# A minibinder on the helical face of a DNA-J related protein

The binder covered a largely helical face of the DNA-J related domain-containing protein from *Piscirickettsia salmonis*, where aliphatic and aromatic side chains lay between polar flanks.

Target sequence: MAIPALYDPLRDYYLNLNHLHHTSKGDVNDLIQKFWQRYKNQADYNDNKHSALKQLGLDHTANKLTIKKRFNQLRSQHHPDHGGNPEHFQRIEQAGKTLLNIYK

Starting minibinder, 67 residues: SSESEESEEERIEREFVSSIRILSRLLIRNGLIEKAKKFLKGVKEKFGKNYPSVAKVADEFEKILNQ

Here is the predicted structure of the unmutated complex.
């Protein structure tokens, strides 16, 4: 079975180009569905990335250094120990952690 | 490995482009021309802004299909 798993099937076809002419129309339709299923999570990942940047007041041009500096600035400014709103601080924490995981 | 480290984002983009090339060729070889056009439009619409190389590969195949 060449295309059962989301992670491996397209890689196998990619690495074994000699098998391209053996692929039926039904198999190609299955590959297209697996492609969209695999990269649906990537689309959600991009949406989460942009939402997190917006939460820190940054745009898509931000780099890791800028993100880290902004995250630290906002954490200090809005910390509950300094009178900050705990719910706002939580959103900053979540956005910053999300971005630092993306920009490792 | 320290020798040729690729970021996770760069690997994902490269894998996207490779998958699009393979699937587009498979669609064309199987005579599924309208499906190929729909697929390429879809990937460009969904990922082209975030991944310029996806937009580029989609444009390459669209040009071939529209000749």
């Amino acid at each position: 079975m060449a295309i059962p798993a989301l992670y491996d099937p397209l890689r196998d076809y990619y690495l074994n180009l000699n098998h391209l002419h053996h692929t039926s129309k039904g198999d190609v339709n299955d590959l297209i569905q697996k492609f969209w299923q695999r990269y649906k999570n990537q689309a959600d990942y991009n949406d989460n990335k942009h939402s997190a940047l917006k939460q820190l007041g940054l745009d898509h041009t931000a780099n890791k250094l800028t993100i880290k500096k902004r995250f630290n600035q906002l954490r200090s400014q809005h910390h509950p120990d300094h009178g900050g709103n705990p719910e706002h601080f939580q959103r900053i924490e979540q956005a910053g952690k999300t971005l630092l995981n993306i920009y490792k | 490995s320290s020798e040729s480290e690729e970021s996770e984002e760069e690997r994902i983009e490269r894998e996207f482009v490779s998958s699009i090339r393979i699937l587009s060729r498979l669609l064309i070889r199987n005579g599924l021309i309208e499906k190929a056009k729909k697929f390429l439009k879809g990937v460009k619409e969904k990922f082209g802004k975030n991944y310029p190389s996806v937009a580029k590969v989609a444009d390459e195949f669209e040009k071939i299909l529209n000749q």

Nothing here was measured: the structures and outcomes alike are computed predictions.

In the starting model, the binder's first helix ran across target Val28, Leu31, Ile32, Phe35 and Gln42, while its second helix covered target Trp36. Each mutant was made from the best design so far and compared with it.

## The second helix and the target's aromatic rings

For the mutant with arginine in place of Gly42, binding was expected to be stronger than the starting design's. Glycine had only grazed target Trp36, whereas arginine lay against it, probably giving the ring cover that glycine could not. The change was kept.

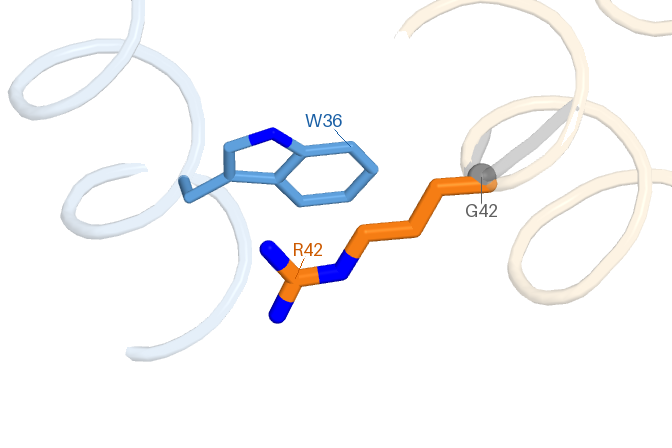
Arginine (orange) in place of Gly42 (gray) beside target Trp36 (blue), with the old binder laid onto the new pose. Here and below, any dashes link polar atoms that lie close in one sampled model; the discussion ignores those that don't recur across predictions.

With leucine in place of Phe47, interaction with the target was predicted to be favoured. Leucine retained target Phe35 and Tyr39 but gave up Trp36. Elsewhere, binder Ser19 gained a hydrogen bond to target Asp8, and binder Val43 regained target Phe35. The smaller side chain may have let the helices settle better, and it was carried forward.

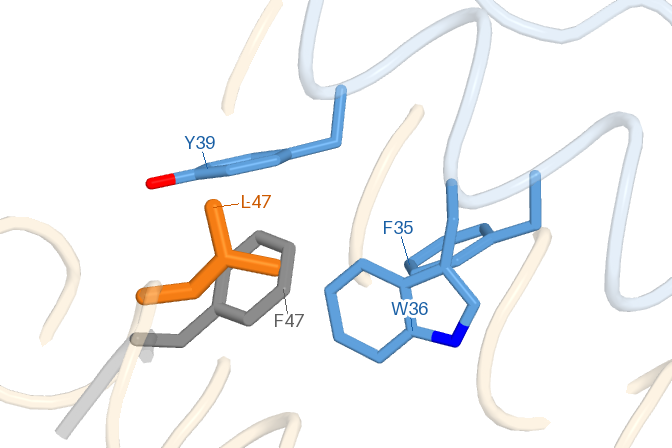
Leucine in place of Phe47, with target Phe35, Trp36 and Tyr39.

With proline in place of Arg42, modelled binding was about the same as for the best design so far. Proline still met target Trp36, suggesting that cover mattered more than charge, although binder Leu26 and Asn30 lost contacts around target Lys25. Arginine stayed.

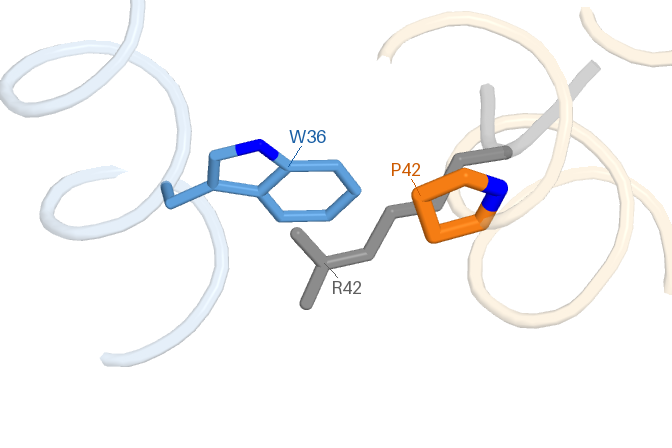
Proline in place of Arg42, beside target Trp36.

## The hydrophobic centre

For isoleucine in place of Leu23, expected binding was on par with that of the best design so far. This first-helix position lost target Leu10 but still reached Leu31, Ile32 and Phe35, which apparently accepted either aliphatic shape. The mutant was set aside.

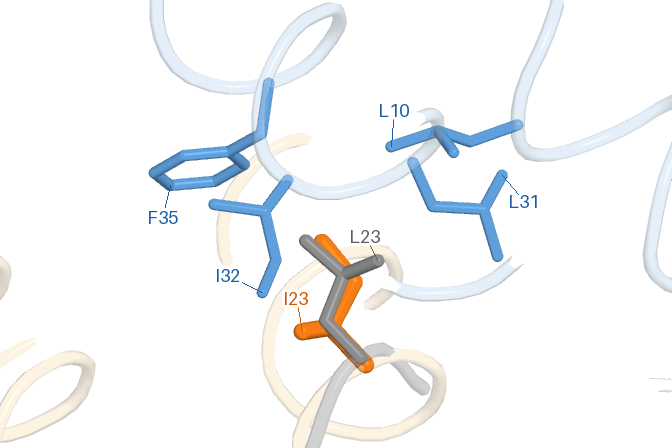
Isoleucine in place of Leu23, with target Leu10, Leu31, Ile32 and Phe35.

With serine in place of Leu23, methionine in place of Arg25, alanine in place of Phe39 and tyrosine in place of Leu47, interaction was predicted to be strongly disfavoured. The mutant could not be placed reliably, so its contacts were unknown, and it was dropped. Binder Leu23 and Phe39 had both covered target Ile32 and Phe35, Leu47 had met target Phe35 and Tyr39, and Arg25 had lacked a regular partner. Shrinking the central side chains plausibly hollowed out the interface, but no change was isolated.

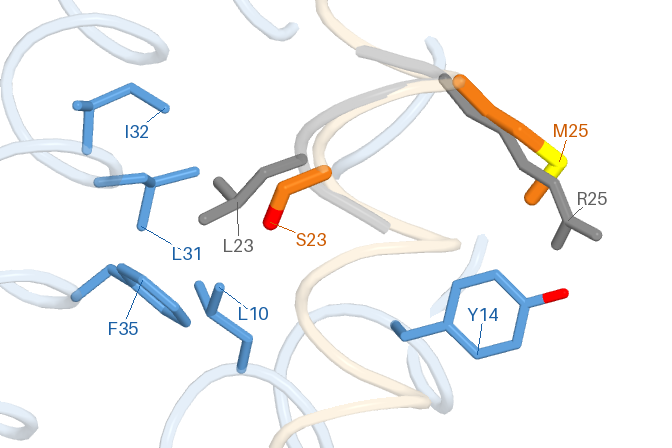
Serine in place of Leu23 and methionine in place of Arg25, laid onto the earlier pose near target Leu10, Tyr14, Leu31, Ile32 and Phe35.

With isoleucine in place of Ser19, valine in place of Ile20, isoleucine in place of Leu23 and methionine in place of Arg42, computed binding was stronger. Position 19 traded its hydrogen bond to target Asp8 for contact with target Tyr7. Positions 19, 20 and 23 all stayed against target Phe35, and Met42 against target Trp36. Extra nonpolar surface at 19 may have helped, though the gain belonged to the whole set, which was kept.

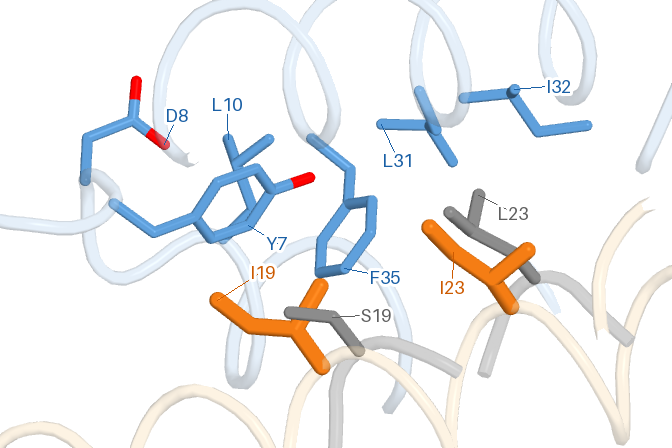
Isoleucine in place of both Leu23 and Ser19, with target Tyr7, Asp8, Leu10, Leu31, Ile32 and Phe35.

## The amino terminus and the first helix

For proline in place of Glu3, binding was expected to match that of the best design so far. Neither residue in this binder loop made lasting contact with the target, and glutamate stayed.

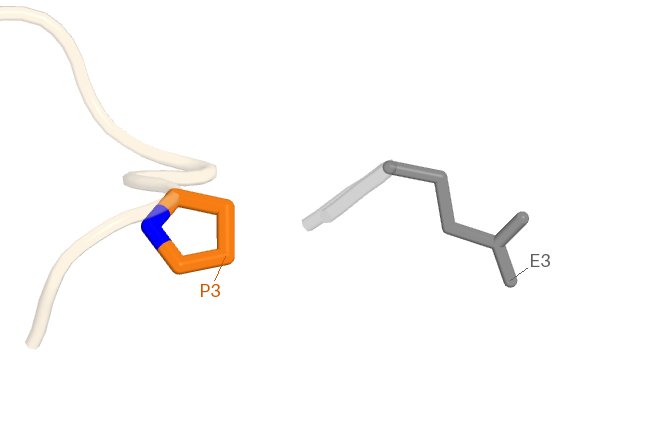
Proline in place of Glu3, with the old binder laid onto the new pose and no target residue near enough to draw.

With valine in place of Ile12, leucine in place of Ile22, methionine in place of Leu32 and arginine in place of Met42, interaction was predicted to be favoured. Positions 12, 32 and 42 kept their respective partners, target Gln42, Lys25 and Trp36, while position 22 moved from target Tyr14 to Tyr13. The unchanged binder Glu8 now rested against target Tyr45 and hydrogen-bonded to it, perhaps reflecting a better-seated helix. All four changes were carried forward, their separate effects unresolved.

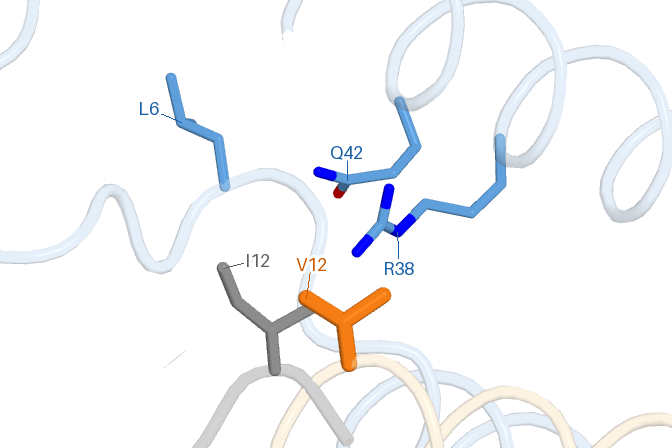
Valine in place of Ile12, with target Leu6, Arg38 and Gln42.

With tryptophan in place of Glu8, tyrosine in place of Phe16, phenylalanine in place of Ile23 and glutamine in place of Lys35, modelled binding was far weaker. The binder shifted, and Trp8 merely brushed target Pro4 and Tyr7, whereas glutamate had held target Tyr45 and formed a salt bridge with Lys49. Tyr16 retained only target Phe35, Gln35 lost the hydrogen bond to target Asn29, and Phe23 kept its predecessor's partners. Added bulk and lost polar pairing could both have contributed. The mutant was dropped.

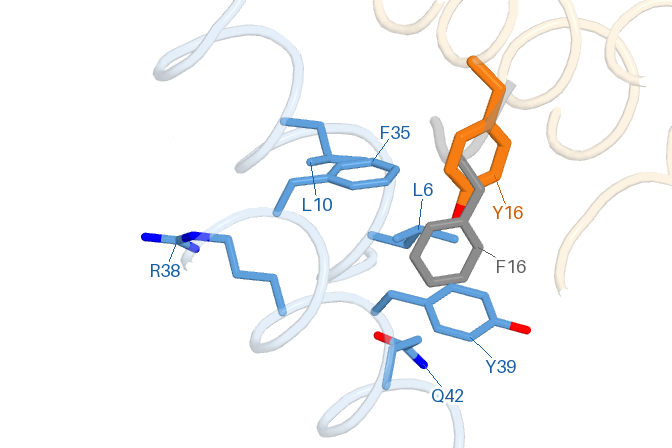
Tyrosine in place of Phe16, with target Leu6, Leu10, Phe35, Arg38, Tyr39 and Gln42.

For aspartate in place of Val12, binding was expected to be weaker than that of the best design so far. Aspartate stayed against target Gln42, adding a hydrogen bond to it and a salt bridge to target Arg38, so the contacts did not explain the loss. The cost of stripping water from a carboxylate may have outweighed the new bonds. Valine stayed.

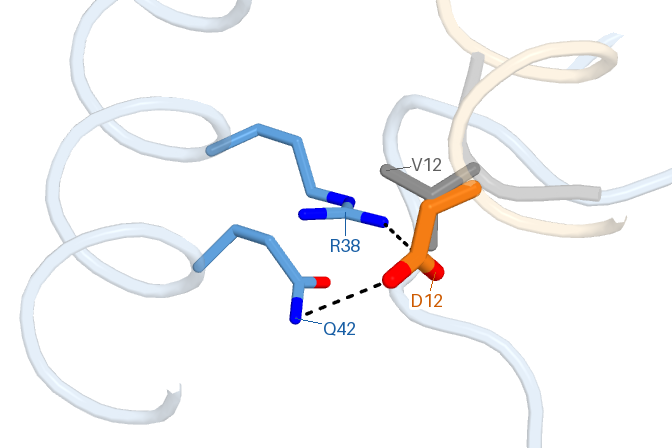
Aspartate in place of Val12, with target Arg38 and Gln42.

With tyrosine in place of Val12, glycine in place of Glu15, methionine in place of Phe16 and leucine in place of Ile19, interaction was predicted to be disfavoured. Tyr12 reached target Arg38 as well as Gln42, and Leu19 kept target Phe35. However, Gly15 lost the salt bridge to target Arg38, and Met16 no longer met target Gln42. Those losses, or glycine's tendency to loosen helices, might account for the result. None of the changes was kept.

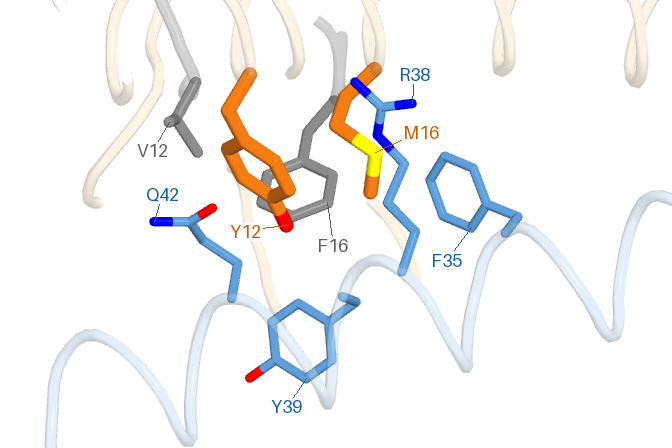
Methionine in place of Phe16 and tyrosine in place of Val12, with target Phe35, Arg38, Tyr39 and Gln42.

With leucine in place of Arg25, computed binding was about the same. Neither side chain engaged the target consistently, and a new hydrogen bond from binder Asn30 to the backbone of target Thr23 brought no evident benefit. Arginine stayed.

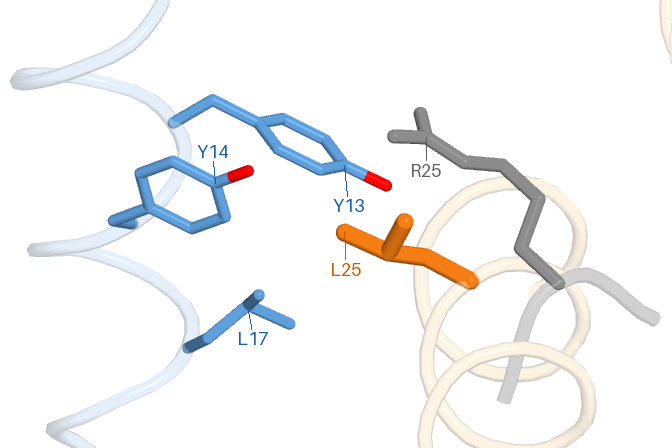
Leucine in place of Arg25, with target Tyr13, Tyr14 and Leu17.

For tyrosine in place of Phe16 on its own, binding was expected to be far weaker. Phenylalanine had nestled among target Phe35, Arg38, Tyr39 and Gln42. Tyrosine hydrogen-bonded to that glutamine but lost target Tyr39, while binder Glu8 and Val12 parted from target Tyr45 and Gln42. Accommodating the hydroxyl probably unseated this end of the helix, and it may also have hurt the earlier mutant containing Tyr16. Phenylalanine stayed.

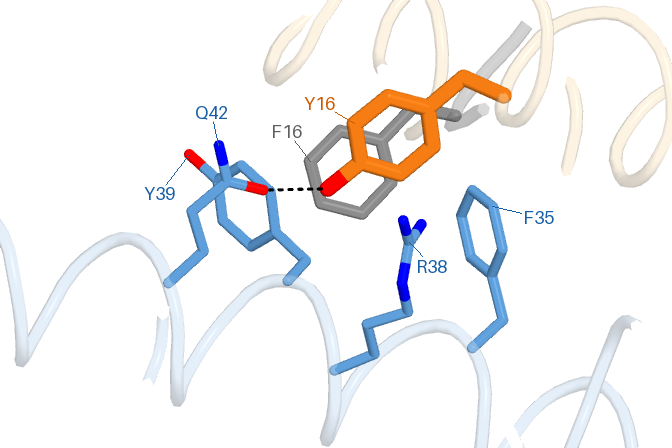
Tyrosine in place of Phe16, with target Phe35, Arg38, Tyr39 and Gln42.

## The rim and beyond

With leucine in place of Lys35, interaction was predicted to be unaffected. This second-helix position exchanged a hydrogen bond to target Asn29 for nonpolar contact with target Ile32, seemingly an even trade. Lysine was retained.

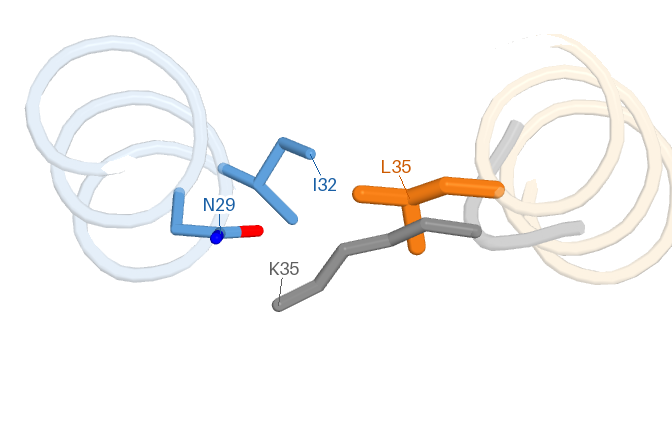
Leucine in place of Lys35, with target Asn29 and Ile32.

With tyrosine in place of Leu22, modelled binding was about the same as for the best design so far. The ring met target Tyr14 and Leu31 instead of Tyr13, suggesting room for different shapes along this edge of the first helix. Leucine stayed.

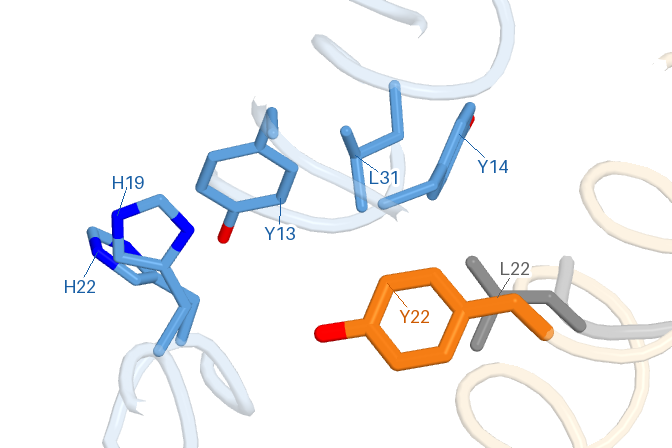
Tyrosine in place of Leu22, with target Tyr13, Tyr14, His19, His22 and Leu31.

For leucine in place of Glu3, expected binding was on par with that of the best design so far. Like glutamate and proline, leucine found no stable target partner from this loop, and it was not kept.

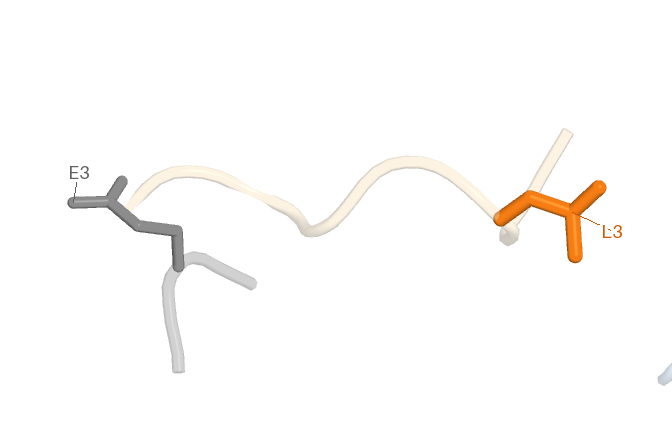
Leucine in place of Glu3, with the old binder laid onto the new pose and no target residue near enough to draw.

## The whole interface

The best design overall came from the eighth mutant and differed from the start by Val12, Ile19, Val20, Leu22, Ile23, Met32, Arg42 and Leu47. Its interface was modelled with confidence, and its predicted binding was far stronger than the starting design's.

Final sequence: SSESEESEEERVEREFVSIVRLISRLLIRNGMIEKAKKFLKRVKEKLGKNYPSVAKVADEFEKILNQ

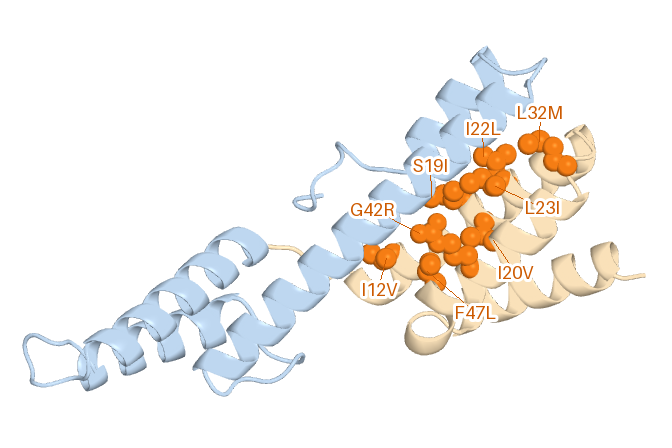
The final complex, with the target pale blue, the binder pale orange and the side chains that differ from the start as orange spheres.

The predictions favoured hydrophobic cover over target Leu31, Ile32, Phe35 and Trp36, supplied by aliphatic residues at binder positions 19, 20, 23 and 43 together with Phe39. Single changes supported leucine over phenylalanine at 47, and a side chain at 42 able to reach target Trp36. Toward target Arg38, Gln42, Tyr45 and Lys49, the favoured design had phenylalanine at 16, a small nonpolar residue at 12, and glutamates at 8 and 15 forming salt bridges. Binder positions 3, 22, 25 and 35 tolerated the single changes tried.

The predictions argued most clearly against tyrosine at 16, and also against aspartate at 12, although both added a hydrogen bond. Less certainly, because these changes came in groups, they discouraged shrinking positions 23 and 39 or removing the glutamates at 8 and 15.